The starting design is a 117-residue nanobody (VHH), modelled against a mostly helical patch of a bacterial Bro-N domain-containing protein.

Target sequence: MDTHLAVFEGKQIRKLMHHGEWWFSVTDICTVLTESPDGGAYWRKLKQRLLEEGSQVVTFCHGLKLEASDGKKYETDCANTEGVFRIIQSIP

Starting nanobody: QVQLAESGGGLVQPGGSLRLSCSASGGFSGFKGVGWYRQAPGKQRELVASIILSRSGFTNYADSVKGRFTISRDNVEKRVYLEMNNLKPEDTAVYYCNALRGGSDYWGQGTQVTVSS

Backbone model:
Amino acid sequence: MDTHLAVFEGKQIRKLMHHGEWWFSVTDICTVLTESPDGGAYWRKLKQRLLEEGSQVVTFCHGLKLEASDGKKYETDCANTEGVFRIIQSIP
Amino acid sequence: QVQLAESGGGLVQPGGSLRLSCSASGGFSGFKGVGWYRQAPGKQRELVASIILSRSGFTNYADSVKGRFTISRDNVEKRVYLEMNNLKPEDTAVYYCNALRGGSDYWGQGTQVTVSS
């Protein structure tokens, strides 16, 4: 599975093809939308809040291996089209 | 309170086209995205197209409609459209507009699309 790039809000986010559809890095989306220097930390806090509230948004996320800047692959929360749509709508 | 309203549904022959329109009372200011969902009898509601209301206008589509459906927005008319081409009987469903603002989830009442010869 090769990591690819998509343009989101004028910045690059990681994606990969998985089971016939594109899946996008949730942490990259958070970085771009919140301008946070650490989109992973932002996502971890948002994910915890959503789980505590009983939101079903997290059910759209799956851990998939994506290439990081060091060239190694790490399990990263990813979402398909609907998951991205729902996660973006959950950001304050 | 924001109200979403869909229009443009109807009866059409296979291979035909329809354009659905979604409007929000007061426009889409403050919304982060708009999605079109559909629900056929006896099936779960599914997202068929979405657009992020940003400068880039990021769009996504379900595989079953790629190349046939186009979602777009018109800031002058304050509408989001779903242009549906080459319609098939399996596209028959009630189509719903969905959007989120300020943590609140908004749905329209739906518009029926029927594709039948």

Nothing here was measured in a lab: the structures are computed, and each effect is judged by how a prediction model rates the interface. Numbering is sequential along each chain, with no antibody scheme.

In the binder's framework, Tyr37, Leu47 and Asn60 cover target Thr81, Glu82, Phe85 and Arg86. CDR2 reaches target Phe8, Glu9, Phe85 and Ile88, while CDR3 meets target Arg86 and Gln89.

## Variant 1

What do I52Y in CDR2 and D105E in CDR3 do together?

Prediction: Computed binding is about the same. Tyr52 keeps the isoleucine's contact with target Ile88 and adds target Leu33, while Glu105 preserves the salt bridge to target Arg86. Both larger side chains seem to fit, but neither is kept.

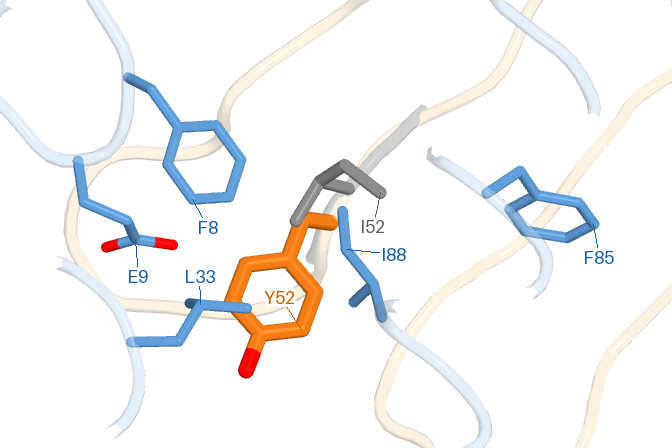
I52Y beside target Phe8, Glu9, Leu33, Phe85 and Ile88, with the old side chain gray, the new one orange and target residues blue. Dashes in these pictures mark polar contacts in a single prediction; the text goes by what most predictions agree on, which may be fewer bonds.

## Variant 2

Does L100T, a small polar residue in CDR3, make a difference?

Prediction: The calculation has no real preference. Thr100 retains the leucine's packing and backbone hydrogen bond to target Gln89 and adds a side-chain bond. That bond may only replace one to water. The starting design stays.

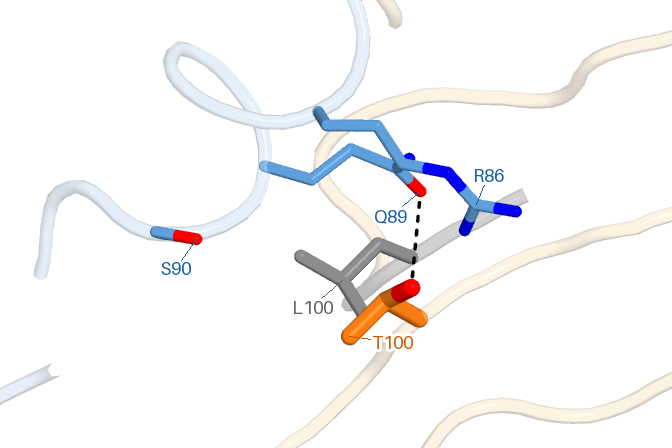
L100T beside target Arg86, Gln89 and Ser90.

## Variant 3

How does the binder fare with G35N in CDR1 and D105A in CDR3?

Prediction: It is a poorer predicted binder, and the model cannot place it reliably. Alanine cannot form Asp105's salt bridge to target Arg86, and asparagine may crowd target Phe85, which Gly35 only grazes. Either could be responsible.

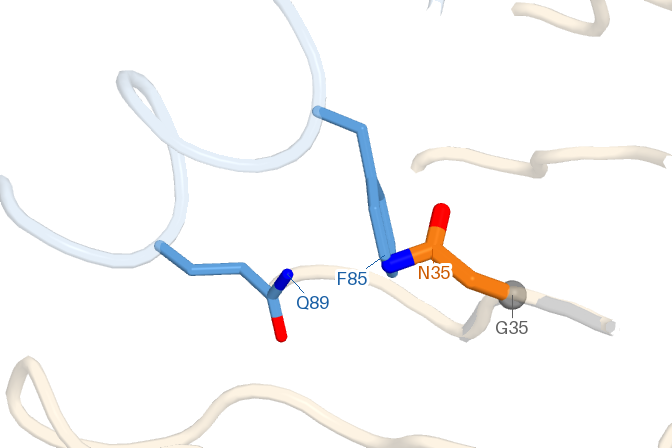
G35N, laid onto the earlier pose, near target Phe85 and Gln89.

## Variant 4

What if V34F and G35I enlarge two neighbors in CDR1?

Prediction: This is a predicted loss, with no dependable pose. Val34 and Gly35 make only glancing contact with target Phe85, and there may be little room for more bulk.

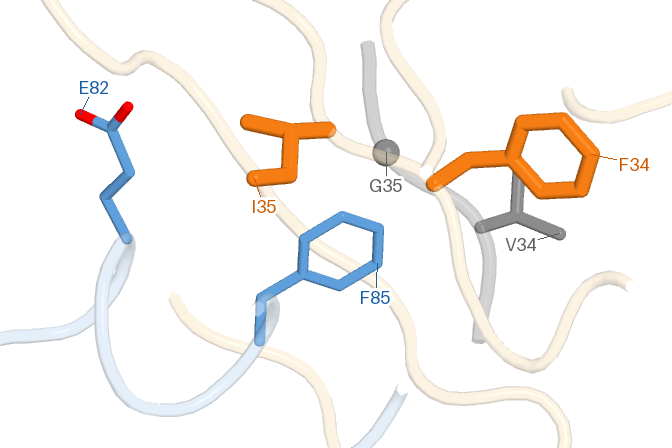
G35I and V34F near target Glu82 and Phe85.

## Variant 5

What happens when F58D swaps an aromatic ring in CDR2 for an acid?

Prediction: The calculation favors it, and it becomes the working design. Phe58 rested against target Phe8; Asp58 instead hydrogen-bonds to the backbone of target Glu9, apparently offsetting the nearness of two negative charges. Elsewhere, binder Asn98 gains a hydrogen bond to target Gln89, while binder Tyr37, Leu47 and Leu100 each lose a contact, so the effect may extend beyond this site.

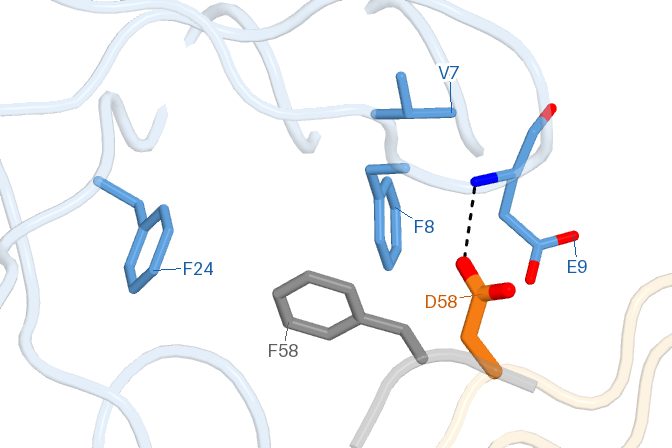
F58D beside target Val7, Phe8, Glu9 and Phe24.

## Variant 6

How do G33A in CDR1 and L100V in CDR3 affect the working design?

Prediction: They give a predicted gain, and both are kept. Gly33 only brushed target Phe85, whereas alanine's methyl group sits against the ring. Val100 contacts target Gln89 as leucine did. Binder Tyr37 also gains target Phe85, and binder Ile52 gains target Phe8 and Glu9. A snugger fit is plausible, though neither mutation is isolated.

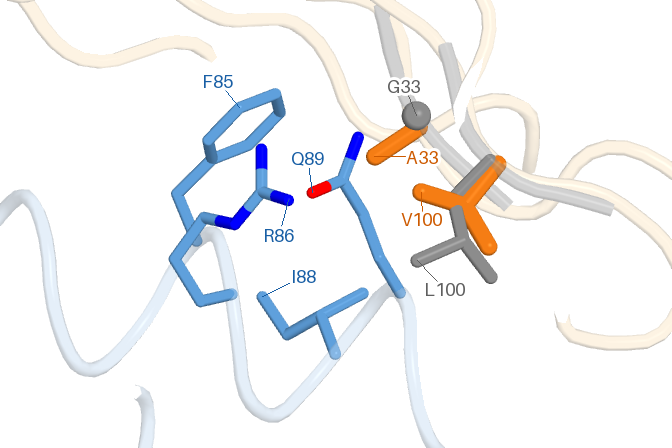
G33A and L100V with target Phe85, Arg86, Ile88 and Gln89.

## Variant 7

What if A33G and D58F restore two starting residues?

Prediction: Predicted binding is weaker. Position 33 loses its packing against target Phe85, and position 58 trades the bond to target Glu9's backbone for contact with target Phe8. Binder Tyr37 and Ile52 lose their recent gains, and new contacts from binder Lys32 apparently do not compensate.

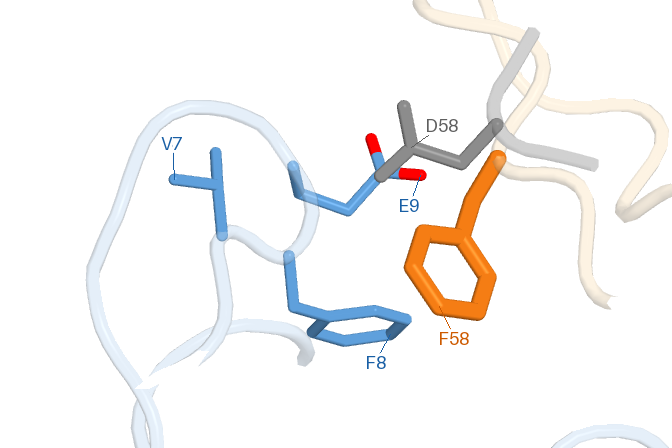
D58F beside target Val7, Phe8 and Glu9.

## Variant 8

What comes of pairing V34F in CDR1 with N98S in CDR3?

Prediction: The result is a large predicted loss, with no trustworthy placement. Serine may be too short for Asn98's hydrogen bonds to target Arg86 and Gln89. Phe34, also present in variant 4, may instead disturb the nanobody's own packing.

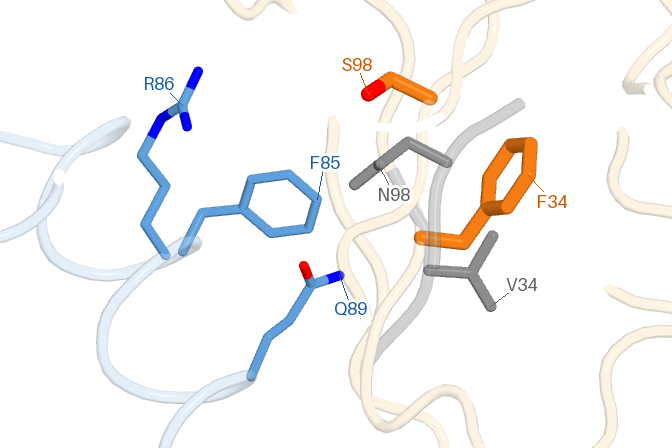
N98S and V34F near target Phe85, Arg86 and Gln89.

## Variant 9

K32R in CDR1 and D105E in CDR3 both preserve charge. Do they matter?

Prediction: This is a better predicted binder and the new working design. Lys32 lay against target Ile88 and hydrogen-bonded to the backbone of target Pro92. Arg32 keeps both contacts and adds packing and a backbone bond at target Ile91, as suits its broad group of hydrogen-bond donors. Glu105 still pairs with target Arg86, though binder Asn98 loses its bond there; binder Asp58 gains packing against target Glu9. The contacts point toward Arg32 without separating the two mutations.

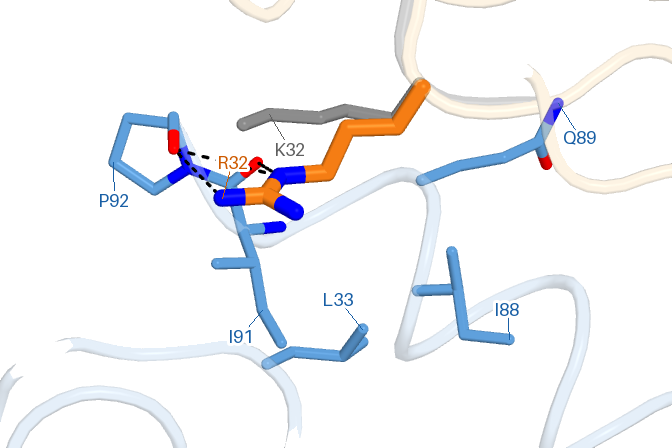
K32R among target Leu33, Ile88, Gln89, Ile91 and Pro92.

## Variant 10

What if N98L and E105W make CDR3 more hydrophobic?

Prediction: The calculation strongly disfavors this, and the binder adopts another pose. The hydrogen bond to target Gln89 and the salt bridge to target Arg86 disappear. Leu98 now meets target Phe85, and Trp105 meets target Phe8, Phe24, Val84 and Phe85. This nonpolar contact seems a poor substitute for matched polar partners.

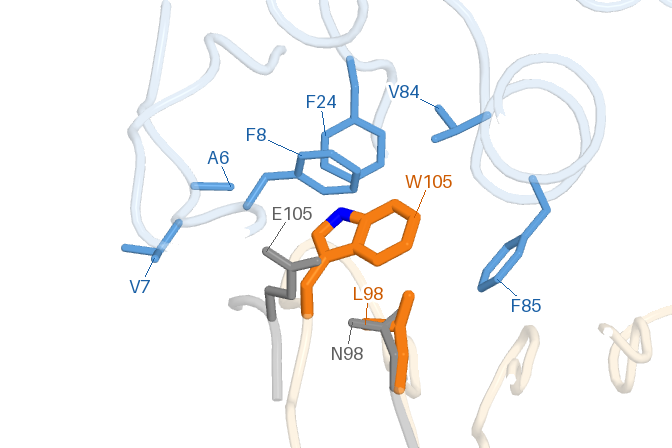
E105W and N98L near target Phe8, Phe24, Val84 and Phe85, with the old binder laid onto the new pose.

## Variant 11

How do I52V in CDR2 and A99L in CDR3 fare?

Prediction: The pair makes a poorer predicted binder. The shorter Val52 still touches target Phe8 and Glu9 but no longer reaches target Ile88. Position 99 hardly meets target Gln89 before or after. The lost packing might matter here, as might leucine's bulk within the binder.

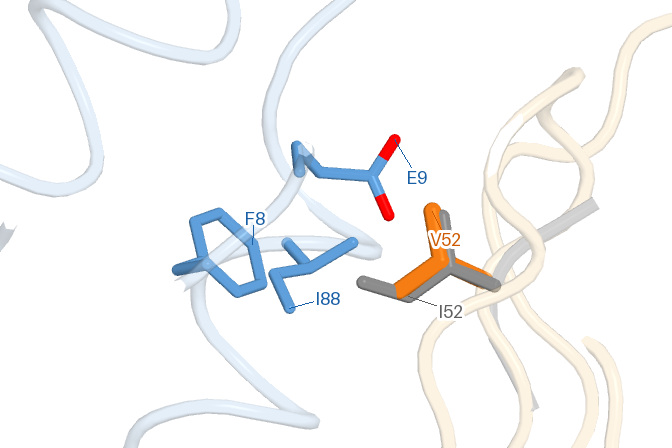
I52V beside target Phe8, Glu9 and Ile88.

## Variant 12

What does reversing a CDR1 charge with R32D do?

Prediction: Predicted binding is far weaker. The pose changes, leaving Asp32 against target Tyr74 in place of arginine's contacts with target Ile88, Ile91 and Pro92. A short acid cannot donate the same hydrogen bonds, which suggests that Arg32 is an anchor.

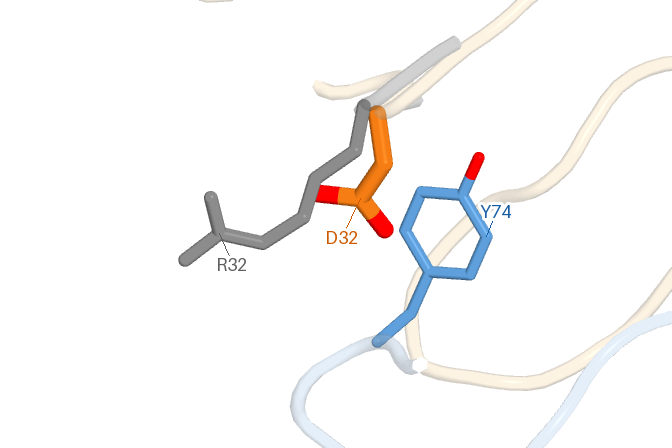
R32D near target Tyr74, with the old binder laid onto the new pose.

## Variant 13

What follows from A33S in CDR1 and D58I in CDR2?

Prediction: A large predicted loss follows, and the pose becomes uncertain. Serine brings a hydroxyl to alanine's nonpolar contact with target Phe85, and isoleucine's side chain cannot bond to target Glu9's backbone. Both mismatches could contribute.

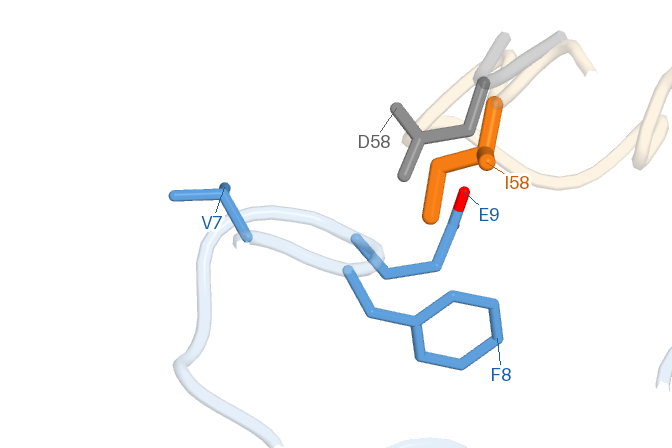
D58I, laid onto the earlier pose, beside target Val7, Phe8 and Glu9.

## Variant 14

Does L53I, an exchange of isomers in CDR2, register?

Prediction: It is disfavored by the calculation. Neither residue touches the target consistently, but the neighbors change: binder Ser54 loses a hydrogen bond to target Glu9 and binder Ser56 loses packing there, while binder Arg55 gains salt bridges to target Glu9 and Glu35. Branching closer to the backbone may reshape the loop.

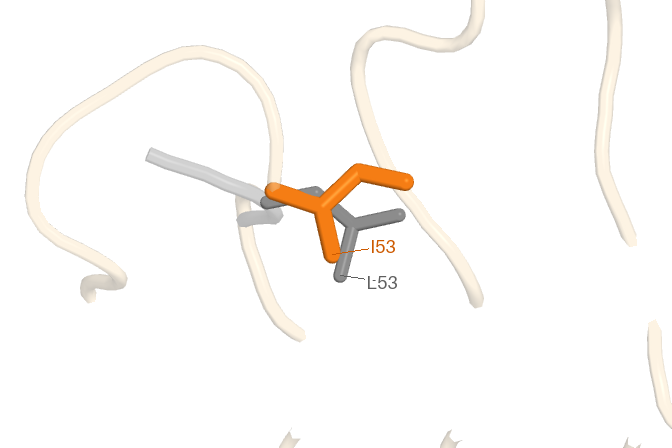
L53I, with no target residue close enough to draw.

## Variant 15

What happens when R32W puts a large aromatic residue in CDR1?

Prediction: The variant is a much poorer predicted binder, with no settled pose. Tryptophan offers surface for target Ile88 and Ile91 but probably cannot reproduce arginine's bonds to the backbone of target Ile91 and Pro92. Size alone seems insufficient.

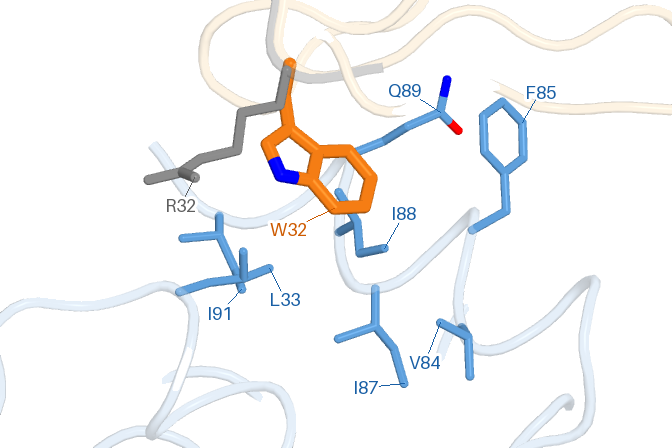
R32W, laid onto the earlier pose, near target Leu33, Phe85, Ile88 and Ile91.

## Variant 16

What is the effect of S50N in CDR2 with N98D in CDR3?

Prediction: Computed binding is much weaker, and the contacts do not explain why. Asn50 meets target Phe85 as serine did, while Asp98 keeps the bond to target Gln89 and adds a salt bridge to target Arg86. The framework gains packing, although binder Ser56 loses a hydrogen bond to target Glu9.

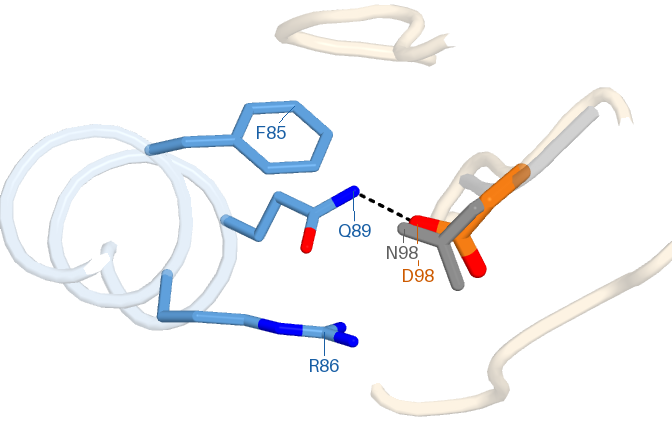
N98D beside target Phe85, Arg86 and Gln89.

## Variant 17

How does the binder respond to R32S in CDR1 and S56I in CDR2?

Prediction: The predicted loss is large, and no clear pose emerges. Ser32 probably cannot reach the target backbone that arginine held, and Ile56 lacks the hydroxyl that bonded to target Glu9. Two separate attachments may be lost at once.

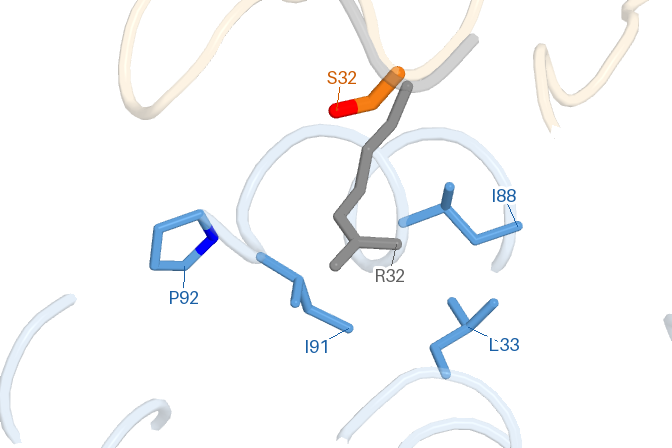
R32S, laid onto the earlier pose, near target Leu33, Ile88, Ile91 and Pro92.

## Variant 18

What about R32N, I52G and A99V, one mutation in each CDR?

Prediction: The calculation strongly disfavors the trio and finds no reliable placement. Asparagine lacks arginine's reach, and glycine removes the side chain that met target Phe8, Glu9 and Ile88. Ala99 had little contact to lose. The result fits the other replacements of Arg32, though the blame cannot be divided.

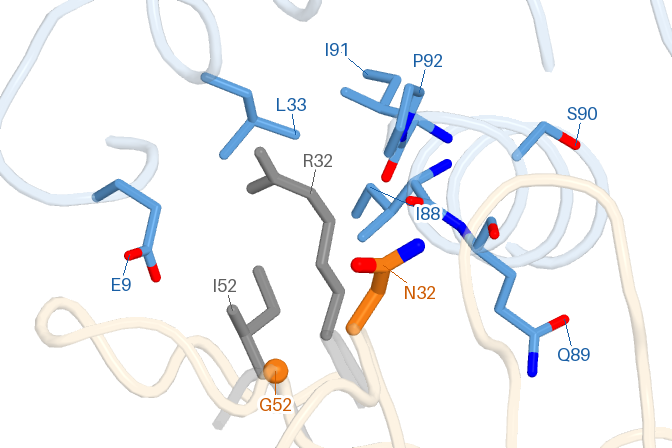
R32N and I52G, laid onto the earlier pose, near target Glu9, Ile88, Ile91 and Pro92.

## Variant 19

What happens when F31I in CDR1 accompanies I52V and A99L?

Prediction: Predicted binding is stronger, and all three are kept. Val52 retains target Glu9 but gives up target Phe8 and Ile88, and Leu99 only skims target Gln89. Variant 11 differs solely in lacking F31I, so that mutation makes the difference in this combination. Neither Phe31 nor Ile31 steadily touches the target, leaving the gain unexplained by contacts; an effect on loop shape is possible.

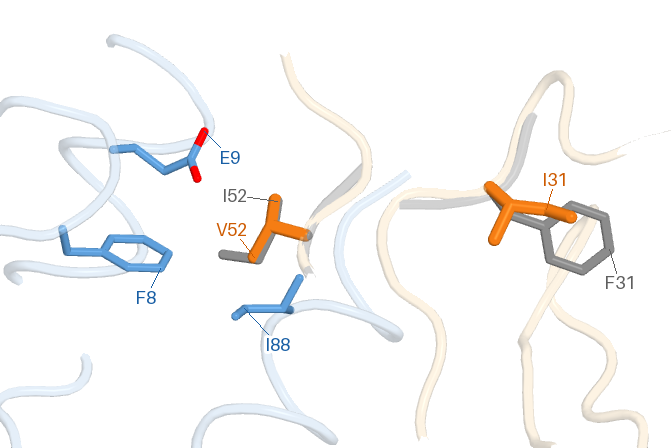
I52V and F31I with target Phe8, Glu9 and Ile88.

## The resulting design

Variant 19 is the best overall, a far better predicted binder than the start, with a confidently modelled interface. It carries F31I, K32R, G33A, I52V, F58D, A99L, L100V and D105E.

Final sequence: QVQLAESGGGLVQPGGSLRLSCSASGGFSGIRAVGWYRQAPGKQRELVASIVLSRSGDTNYADSVKGRFTISRDNVEKRVYLEMNNLKPEDTAVYYCNLVRGGSEYWGQGTQVTVSS

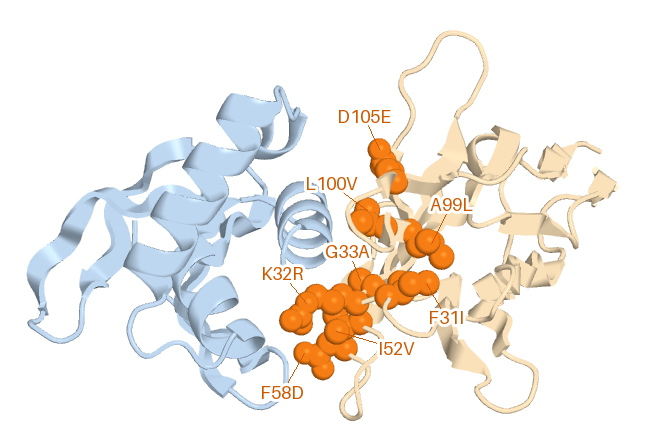
The whole final complex, with the target pale blue, the binder pale orange and side chains that differ from the start as orange spheres.

## What this target wants

The predictions favor close packing around target Phe85, supplied by the binder's small Ala33 and Ser50 and its framework Tyr37 and Leu47. These framework residues, with binder Asn60, also cover target Thr81 and Glu82.

Around that center, they favor specific polar partners. The clearest is arginine at binder position 32, long enough to lie along target Ile88 and bond to the backbone of target Ile91 and Pro92. An acid at binder position 105 pairs with target Arg86, and binder Asn98 and Val100 meet target Gln89. Binder Ser54, Ser56 and Asp58 hydrogen-bond to target Glu9, with a nonpolar residue at binder position 52 alongside.

The calculations argue against replacing the binder's Arg32 or putting isoleucine at its position 53. Less certainly, because the mutations came in pairs, they disfavor bulk at binder positions 34 and 35, replacing Asn98, and removing the acids at 58 and 105. Extra contacts alone do not ensure a predicted gain, and binder residues off the interface, such as 31 and 53, can shift the prediction either way.